# An antibody Fv against a Roseateles DUF4936 family protein

The surface this Fv covers runs from the side of a helix, through the loop that follows it, onto a group of strands. The target is a DUF4936 family protein from an unclassified Roseateles, and the sequence may represent one domain of it.

Target: MSQTTETVELYVYYKLDPAQAEEARRAFDLGFAAGVRLLQRQDSGADGSGSTLLTWMEIYRGPKEAVFALEAQVAQALAPFITAARHQECFRPLMPGMPSMPLTPVEPQDFTKP

Starting Fv: VH: QVQLVESGPGRVKPSQTLSLTCTVSGDSINGSLIFWNWIRQPAGKELEWIGRINVYKRTSYNPSLKSRVTISVDRSKNEFSLTLNSVTAADTAVYFCGRQSQSVNISYWGQGTLVTVSS VL: AIQMTQSPSTLSASVGDRVTITCRASQDIMFDLAWYQQKPGKAPKLLIYDAYKLHSGVPTRFSGSGSGTEFTLTISSLQPDDFASYYCQQDFEGSTFGRGTKVEIK

Computed backbone of the complex, before any changes:
């Protein structure tokens, strides 16, 4: 009932090999760029950290069911390029503030349209 | 119920190739968000991760073993396998296969199979 | 490769004791650390993932904390079933297990 209309912010992060980043970015951009923010941790891949992997963050805002459904689609699209776990943190807003980005999977992911 | 069962020879001679198969039941190996792992444990010692593979054949290997190791998946048989070349006595261990979902560490393990490397 | 230093190697405790086991990574691994329990002759059992998340079916007396390079597993009140070996695992870059902590009856 009320739980299915709850607005959340979902943060998803994971590691990926820089060698796979361009293909992963293309898969993301083809279907999801308008509905999900994609970030790269500023210091990922830097020498001296002991890691050459990149860290990406996806940010989803909207109704809980729609956010998790979109996240599942993104996870599927990126699965061919990644051998690392996706770590999820789901938050509810404590303040009214920034408007949620629209989650409209019909527009960017309607694969039945010519 | 998801079950993983390791199979292969219990004994391998030095310098030969160790080959193991993990048979998966109760789940499909074709899950796009699953990593299939090999792990080993010498008697009385710590666990050592060997590597993992997904259904897209994307692999990641322990750097210390990478030159000798191959992990593969057989989608039609619902199996994945380990090949370790040029074995020595140091490769004697219990070998486990493991299922790791995208957001959780290895939560399903086989019972393990002992492989002894001896002449 | 990321080194995992686990301490102590052996710990003697009594039923009801609070037990703390530590794991240190040689570099920042964020929250990408798991804890496993293993009994002799058995496969490991996942307890904690992402440093603090309790795996399904694991008793609430188990908890994990830490981030970056320092991590702890705590058993708030040790039970007879908890005498076992415990391993941490980093999965940040490749995967590395700690050398283990054996929790023995005092």
């Amino acid at each position: 009932m009320s739980q299915t209309t709850e607005t959340v912010e979902l943060y998803v992060y994971y590691k990926l090999d820089p060698a796979q980043a361009e293909e992963a970015r293309r898969a993301f951009d083809l279907g999801f760029a308008a509905g999900v923010r994609l970030l790269q941790r500023q210091d990922s891949g830097a020498d001296g950290s002991g890691s050459t992997l990149l860290t990406w963050m996806e940010i989803y805002r909207g109704p809980k069911e729609a956010v998790f459904a979109l996240e599942a689609q993104v996870a599927q699209a990126l699965a061919p390029f990644i051998t690392a776990a996706r770590h999820q943190e789901c938050f509810r807003p404590l303040m009214p503030g920034m408007p949620s980005m629209p989650l409209t999977p019909v527009e960017p992911q309607d694969f039945t349209k010519p | 119920q998801v079950q993983l069962v390791e199979s292969g020879p219990g004994r391998v001679k030095p310098s030969q190739t160790l080959s193991l198969t993990c048979t998966v039941s109760g789940d499909s190996i074709n899950g796009s968000l699953i990593f299939w792992n090999w792990i080993r444990q010498p008697a009385g010692k710590e666990l050592e991760w060997i590597g993992r593979i997904n259904v897209y054949k994307r692999t990641s290997y322990n750097p210390s073993l990478k030159s000798r190791v191959t992990i593969s998946v057989d989608r039609s048989k619902n199996e994945f396998s380990l090949t370790l070349n040029s074995v020595t006595a140091a490769d004697t261990a219990v070998y486990f296969c493991g299922r790791q979902s995208q957001s959780v560490n290895i939560s399903y393990w086989g019972q393990g199979t002992l492989v002894t490397v001896s002449s | 490769a990321i080194q995992m230093t686990q301490s102590p190697s052996t710990l003697s405790a009594s039923v009801g004791d609070r037990v703390t086991i530590t794991c240190r990574a040689s570099q920042d691994i964020m929250f990408d650390l798991a804890w496993y329990q293993q009994k002799p002759g058995k496969a490991p059992k996942l307890l904690i993932y992402d440093a603090y998340k309790l795996h399904s079916g694991v008793p609430t007396r188990f908890s994990g904390s830490g981030s970056g390079t320092e991590f702890t597993l705590t058993i708030s009140s040790l039970q007879p079933d908890d005498f076992a070996s415990y391993y941490c695992q980093q999965d940040f870059e490749g995967s590395t297990f700690g050398r283990g902590t054996k929790v023995e009856i005092k």

Numbering is sequential along each chain. Antibody residues carry a VH or VL label, and unlabelled residues belong to the target. At the start, VH lies over the helix at Ala75 to Ala79 and follows the chain to Arg86, while VL meets Tyr13, Lys15 and His87 to Glu89. All structures and binding outcomes here are computed, with nothing measured. Each mutant is compared with the working design, the best so far.

## The strands and their approaches

With VL Y52N, predicted recognition of the target is essentially unaltered. This CDR-L2 tyrosine hydrogen-bonds to Glu89, whereas the shorter asparagine makes no steady contact. The bond seems dispensable here, though a new one from VL Glu93 to Ser51 may compensate. The starting Fv remains the working design.

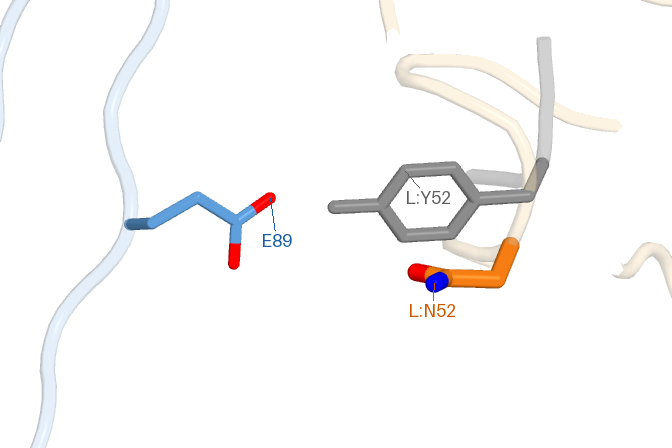
VL Y52N beside Glu89, with the old side chain gray, the new one orange and target residues blue. Dashes in these pictures mark polar contacts in a single prediction; only those that persist from model to model count as bonds in the text.

The VH N105G + VL F31P mutant is modelled to bind about as tightly as the working design. VH position 105 makes no steady contact either way. In CDR-L1, proline rests against Tyr13, which phenylalanine only grazed, but salt bridges from VL Asp28 to Arg41 and VL Lys53 to Glu89 disappear. Gain and loss may cancel, and neither substitution is kept.

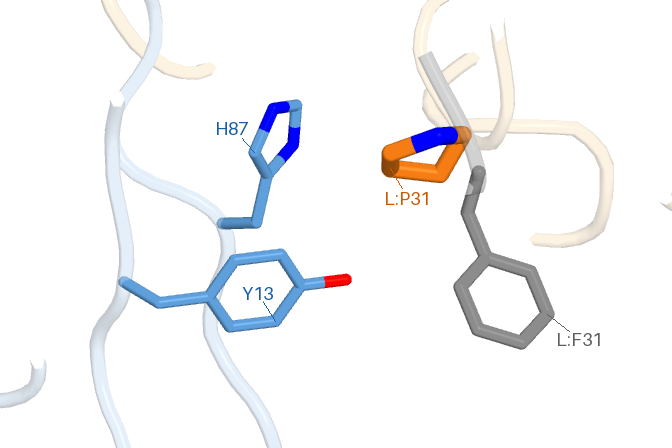
VL F31P with Tyr13 and His87.

The prediction for VH N54L + VL D50N is much poorer binding. VH Asn54 normally hydrogen-bonds to the Ala79 backbone, which a leucine side chain cannot do, and VL Asp50 bonds to His87, where asparagine would remove the charge. The mutant cannot be placed reliably on the target, so either change could be responsible.

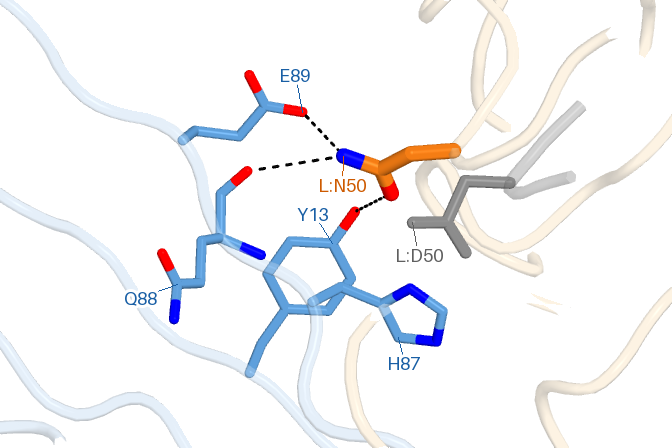
VL D50N with Tyr13, His87, Gln88 and Glu89.

With VH Q102I + VL F92W, recognition is expected to improve. In CDR-H3, isoleucine preserves the main-chain hydrogen bond to Arg86 and adds side-chain packing there. In CDR-L3, the larger indole extends the phenylalanine's contact with Lys15 to Tyr13 and Thr55. VL Glu93 gains a salt bridge to Lys15, while VL Lys53 loses its bridge to Glu89. More buried surface plausibly explains the gain, though I cannot divide the credit. Both substitutions enter the working design.

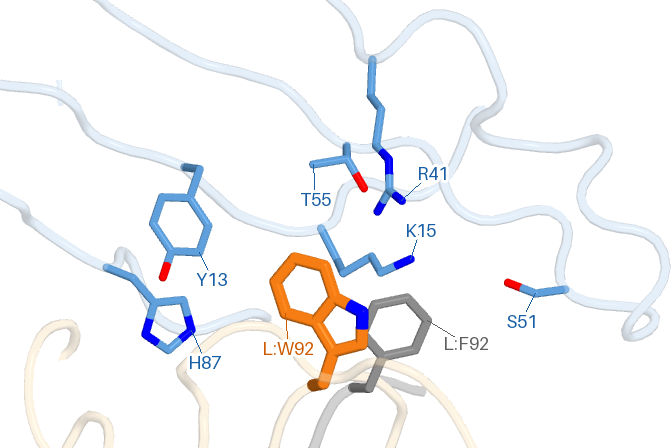
VL F92W among Tyr13, Lys15, Arg41, Ser51, Thr55 and His87.

## The helix, the loop and the adjoining strand

The VH F35Y + VH T59M mutant is predicted to bind far less tightly. Tyrosine retains the phenylalanine's packing against Thr83 and Ala84 and adds a hydrogen bond to the Ala84 backbone. Methionine, like threonine, merely brushes Thr83. VL Glu93 comes away from Leu53, but the contacts hardly explain so large a drop.

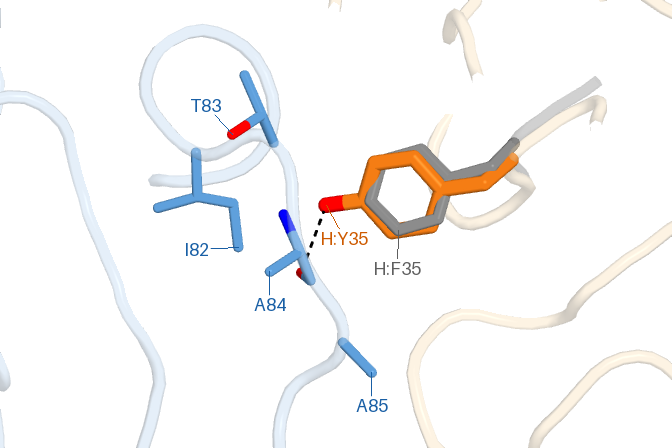
VH F35Y with Ile82, Thr83, Ala84 and Ala85.

For VH L33M + VL Y52I, the computed verdict is poorer binding. Methionine lies against Ala75 as leucine did, while isoleucine gives up the tyrosine's packing and hydrogen bond at Glu89. The bond from VH Asn54 to Ala79 also goes. Since VL Tyr52 was replaceable earlier, I suspect a disturbance at the helix, but the pair cannot settle that.

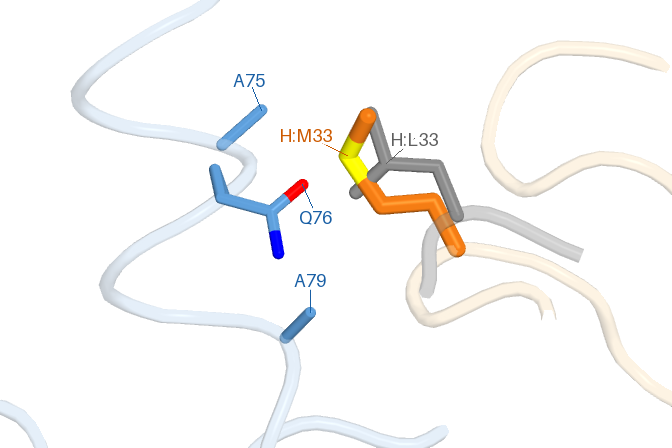
VH L33M beside Ala75, Gln76 and Ala79.

With VH I102L + VL K53Y, predicted recognition deteriorates sharply. Leucine moves the branch point of the side chain lying on Arg86, and tyrosine replaces a flexible lysine that hydrogen-bonds to the Gln88 backbone. No dependable binding geometry emerges, leaving the cause open.

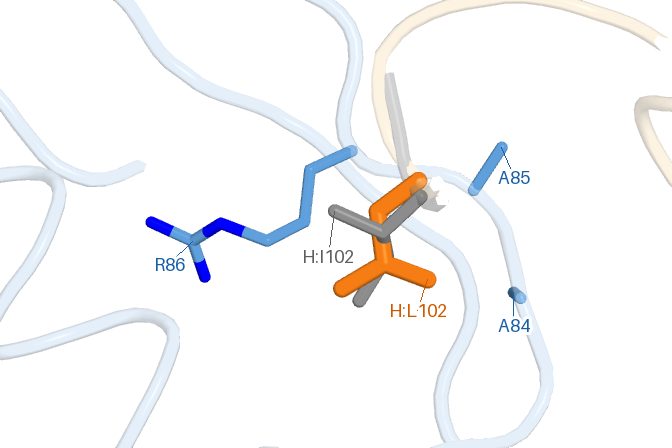
VH I102L laid onto the earlier design's pose, with Ala84, Ala85 and Arg86.

The VH F35I + VL D50L complex is modelled as much weaker than the working design's. Isoleucine keeps Thr83 but loses Ala84, and VH Arg52 lets go of the Thr83 backbone. Leucine trades the aspartate's hydrogen bond to His87 for packing against His87 and Glu89. Nonpolar contact may be a poor replacement for those polar links.

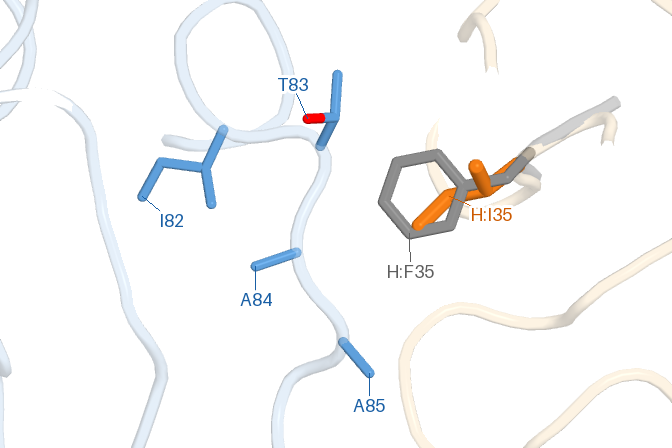
VH F35I with Ile82, Thr83, Ala84 and Ala85.

VH S103T leaves predicted binding about the same. The CDR-H3 serine only skims Arg86 and Gln88, and threonine's extra methyl brings it against Gln88. That small contact apparently adds little, and serine stays.

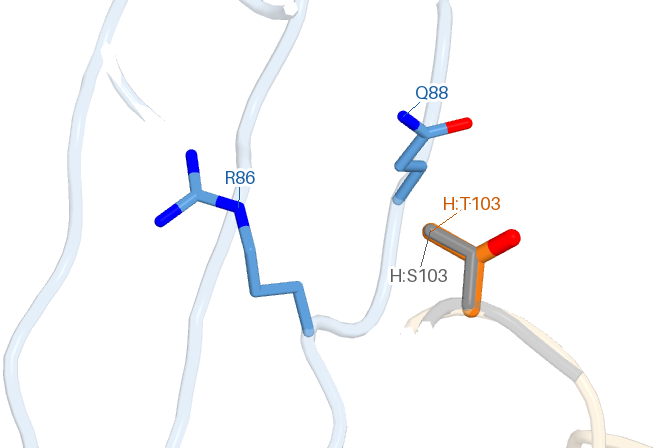
VH S103T beside Arg86 and Gln88.

With VL F31L + VL D50A, recognition is expected to deteriorate. Leucine settles against Glu89, where phenylalanine had only glancing contact, but alanine has no steady partner. The missing hydrogen bond to His87 is a likely cost, although it is not tested alone.

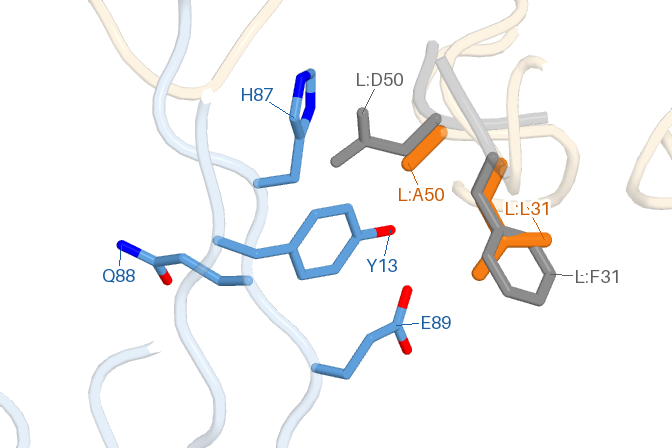
VL F31L + VL D50A with Tyr13, His87, Gln88 and Glu89.

The VH R52K + VH R58H mutant is predicted to bind far less tightly. In CDR-H2, lysine keeps the charge of VH Arg52 but loses its hydrogen bond to the Thr83 backbone. Histidine retains the bond from VH position 58 to the Pro80 backbone and packs along the loop, but loses the bond to Gln20. VH Asn54 also loses its bond to Ala79, and VL Trp92 leaves Thr55. Arginine's reach and hydrogen-bonding geometry probably matter here beyond charge.

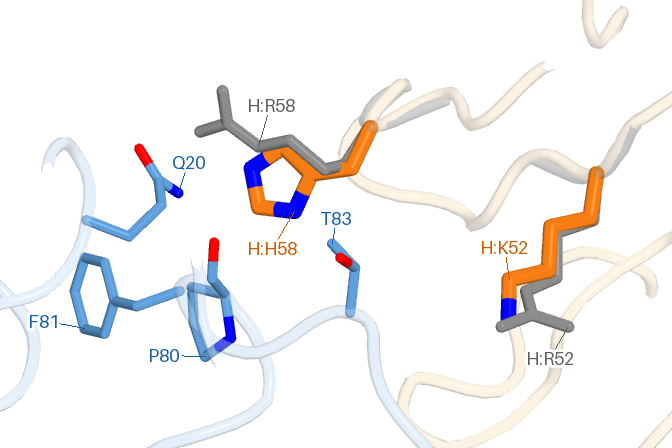
VH R52K + VH R58H with Gln20, Pro80, Phe81 and Thr83, the old binder laid onto the new pose.

The computed result for VH L33I + VL Y52F is much poorer binding. Isoleucine touches Gln76 as well as Ala75. Phenylalanine stays against Glu89 without the hydrogen bond, and VL Glu93 loses its salt bridge to Lys15. Both substitutions look conservative, but branching closer to the backbone may change how CDR-H1 sits on the helix.

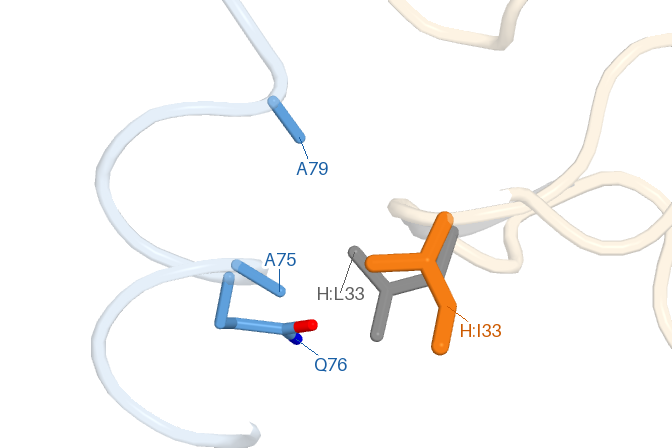
VH L33I beside Ala75, Gln76 and Ala79.

With VH L33F alone, predicted recognition falls steeply. The ring extends leucine's contact with Ala75 to Gln76 and Ala79, so lost contact is not the explanation. I infer that this helical face suits leucine's particular shape, which would also fit the methionine and isoleucine mutants.

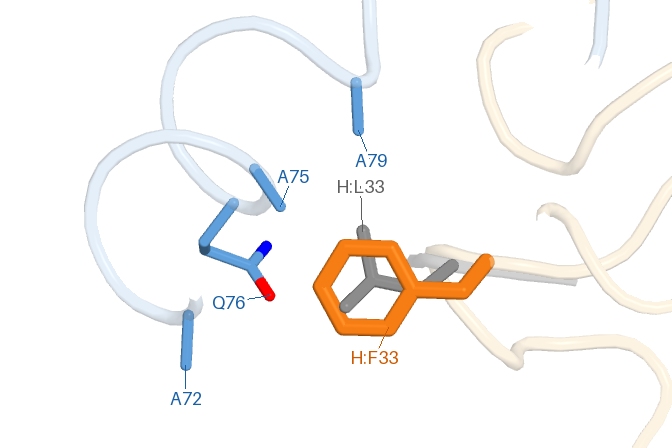
VH L33F with Ala72, Ala75, Gln76 and Ala79.

The VH L33Y + VH F35A mutant is also expected to bind far less tightly. It puts a ring at the Ala75 contact and removes the one covering Thr83 and Ala84. Its placement is too uncertain to read new contacts, though the result agrees with that for phenylalanine at VH position 33.

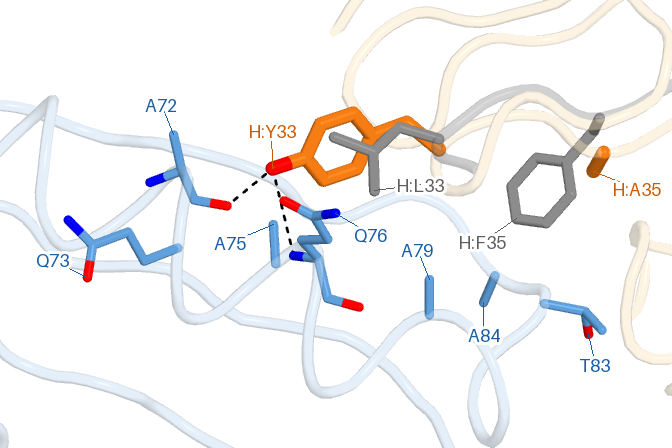
VH L33Y + VH F35A with Ala72, Gln73, Ala75, Gln76, Ala79, Thr83 and Ala84.

## Around His87 and the CDR-H1 contacts

For VL D32A, the prediction is improved binding. This CDR-L1 aspartate both touches and hydrogen-bonds to His87. Alanine keeps only the packing, while VL Trp92 gains contact with Tyr14 and His87. Trimming the side chain may let the indole settle closer and spare the cost of burying a carboxylate. The substitution joins the working design.

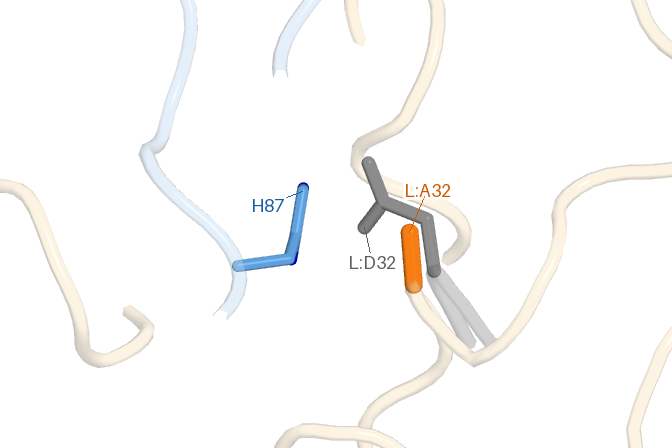
VL D32A beside His87.

In this new background, VH S103T again leaves predicted recognition unaltered. Threonine now lies against both Arg86 and Gln88, which serine scarcely reaches, but the extra contact brings no clear benefit. Serine is retained.

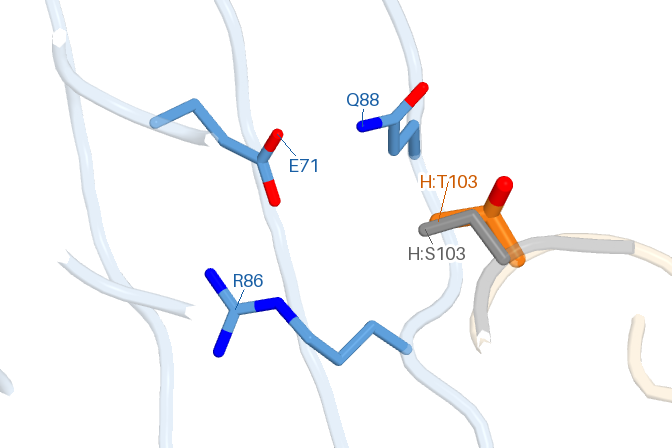
VH S103T with Glu71, Arg86 and Gln88.

The VH S32K + VH F35L mutant is modelled to bind more tightly. Lysine lies against Gln76, which serine by now only grazes. Leucine keeps the phenylalanine's Thr83 contact and gives up Ala84. Meanwhile VH Arg58 gains Phe81, and VH Ser103 hydrogen-bonds to Gln88. VH may be seating better overall, though neither substitution is isolated. Both are carried forward.

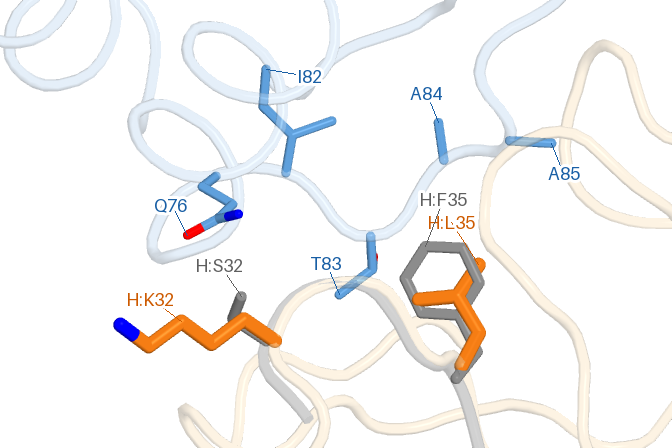
VH S32K + VH F35L with Gln76, Ile82, Thr83, Ala84 and Ala85.

The computed outcome for VL D50Y + VL Y52K is poorer binding. The new tyrosine hydrogen-bonds to Tyr13 and Glu89 and covers His87 through Glu89, while lysine replaces the old tyrosine's Glu89 contacts with a salt bridge. These attractive contacts may fail to repay the loss of the aspartate's bond to His87, so the pair is dropped.

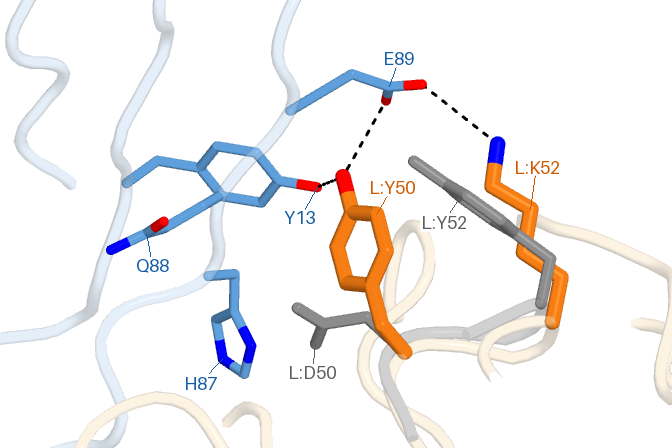
VL D50Y + VL Y52K with Tyr13, His87, Gln88 and Glu89.

## The assembled interface

The best design carries VH S32K + F35L + Q102I and VL D32A + F92W. Its interface is modelled with confidence, and it is predicted to bind far better than the starting Fv.

Final Fv: VH: QVQLVESGPGRVKPSQTLSLTCTVSGDSINGKLILWNWIRQPAGKELEWIGRINVYKRTSYNPSLKSRVTISVDRSKNEFSLTLNSVTAADTAVYFCGRQSISVNISYWGQGTLVTVSS VL: AIQMTQSPSTLSASVGDRVTITCRASQDIMFALAWYQQKPGKAPKLLIYDAYKLHSGVPTRFSGSGSGTEFTLTISSLQPDDFASYYCQQDWEGSTFGRGTKVEIK

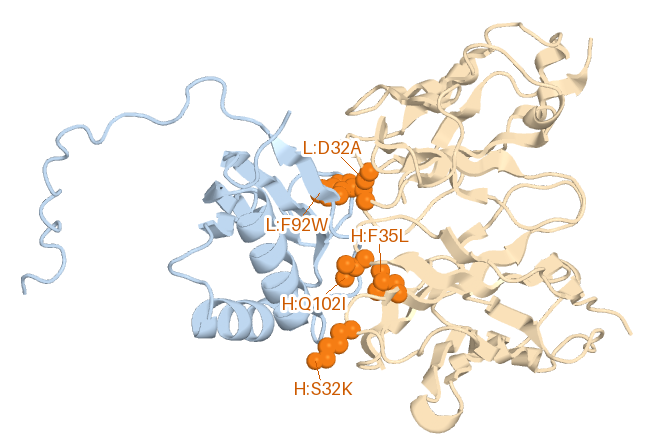
The final complex, with the target pale blue, the binder pale orange and side chains that differ from the start as orange spheres.

On the helix, the predictions favor leucine at VH 33 against Ala75, and argue most directly against an aromatic ring there. Lysine at VH 32 and leucine at VH 35 are favored together. Mutants with tyrosine, isoleucine or alanine at VH 35 fare badly, though each has a second substitution.

From Ala79 to Thr83, the exposed backbone appears to want polar partners, supplied by VH Arg52, Asn54 and Arg58. Further along, the predictions favor VH Ile102 against Arg86 together with VL Trp92 across Tyr13, Lys15 and Thr55.

At His87, they favor a small alanine at VL 32 and an aspartate at VL 50, since every mutant replacing VL Asp50 fares worse, albeit always in a pair. Extra contacts at Gln88 and Glu89 offer little predicted return. Avoid adding bulk merely to touch more of the target, especially at the expense of the hydrogen bonds along the loop or from VL Asp50.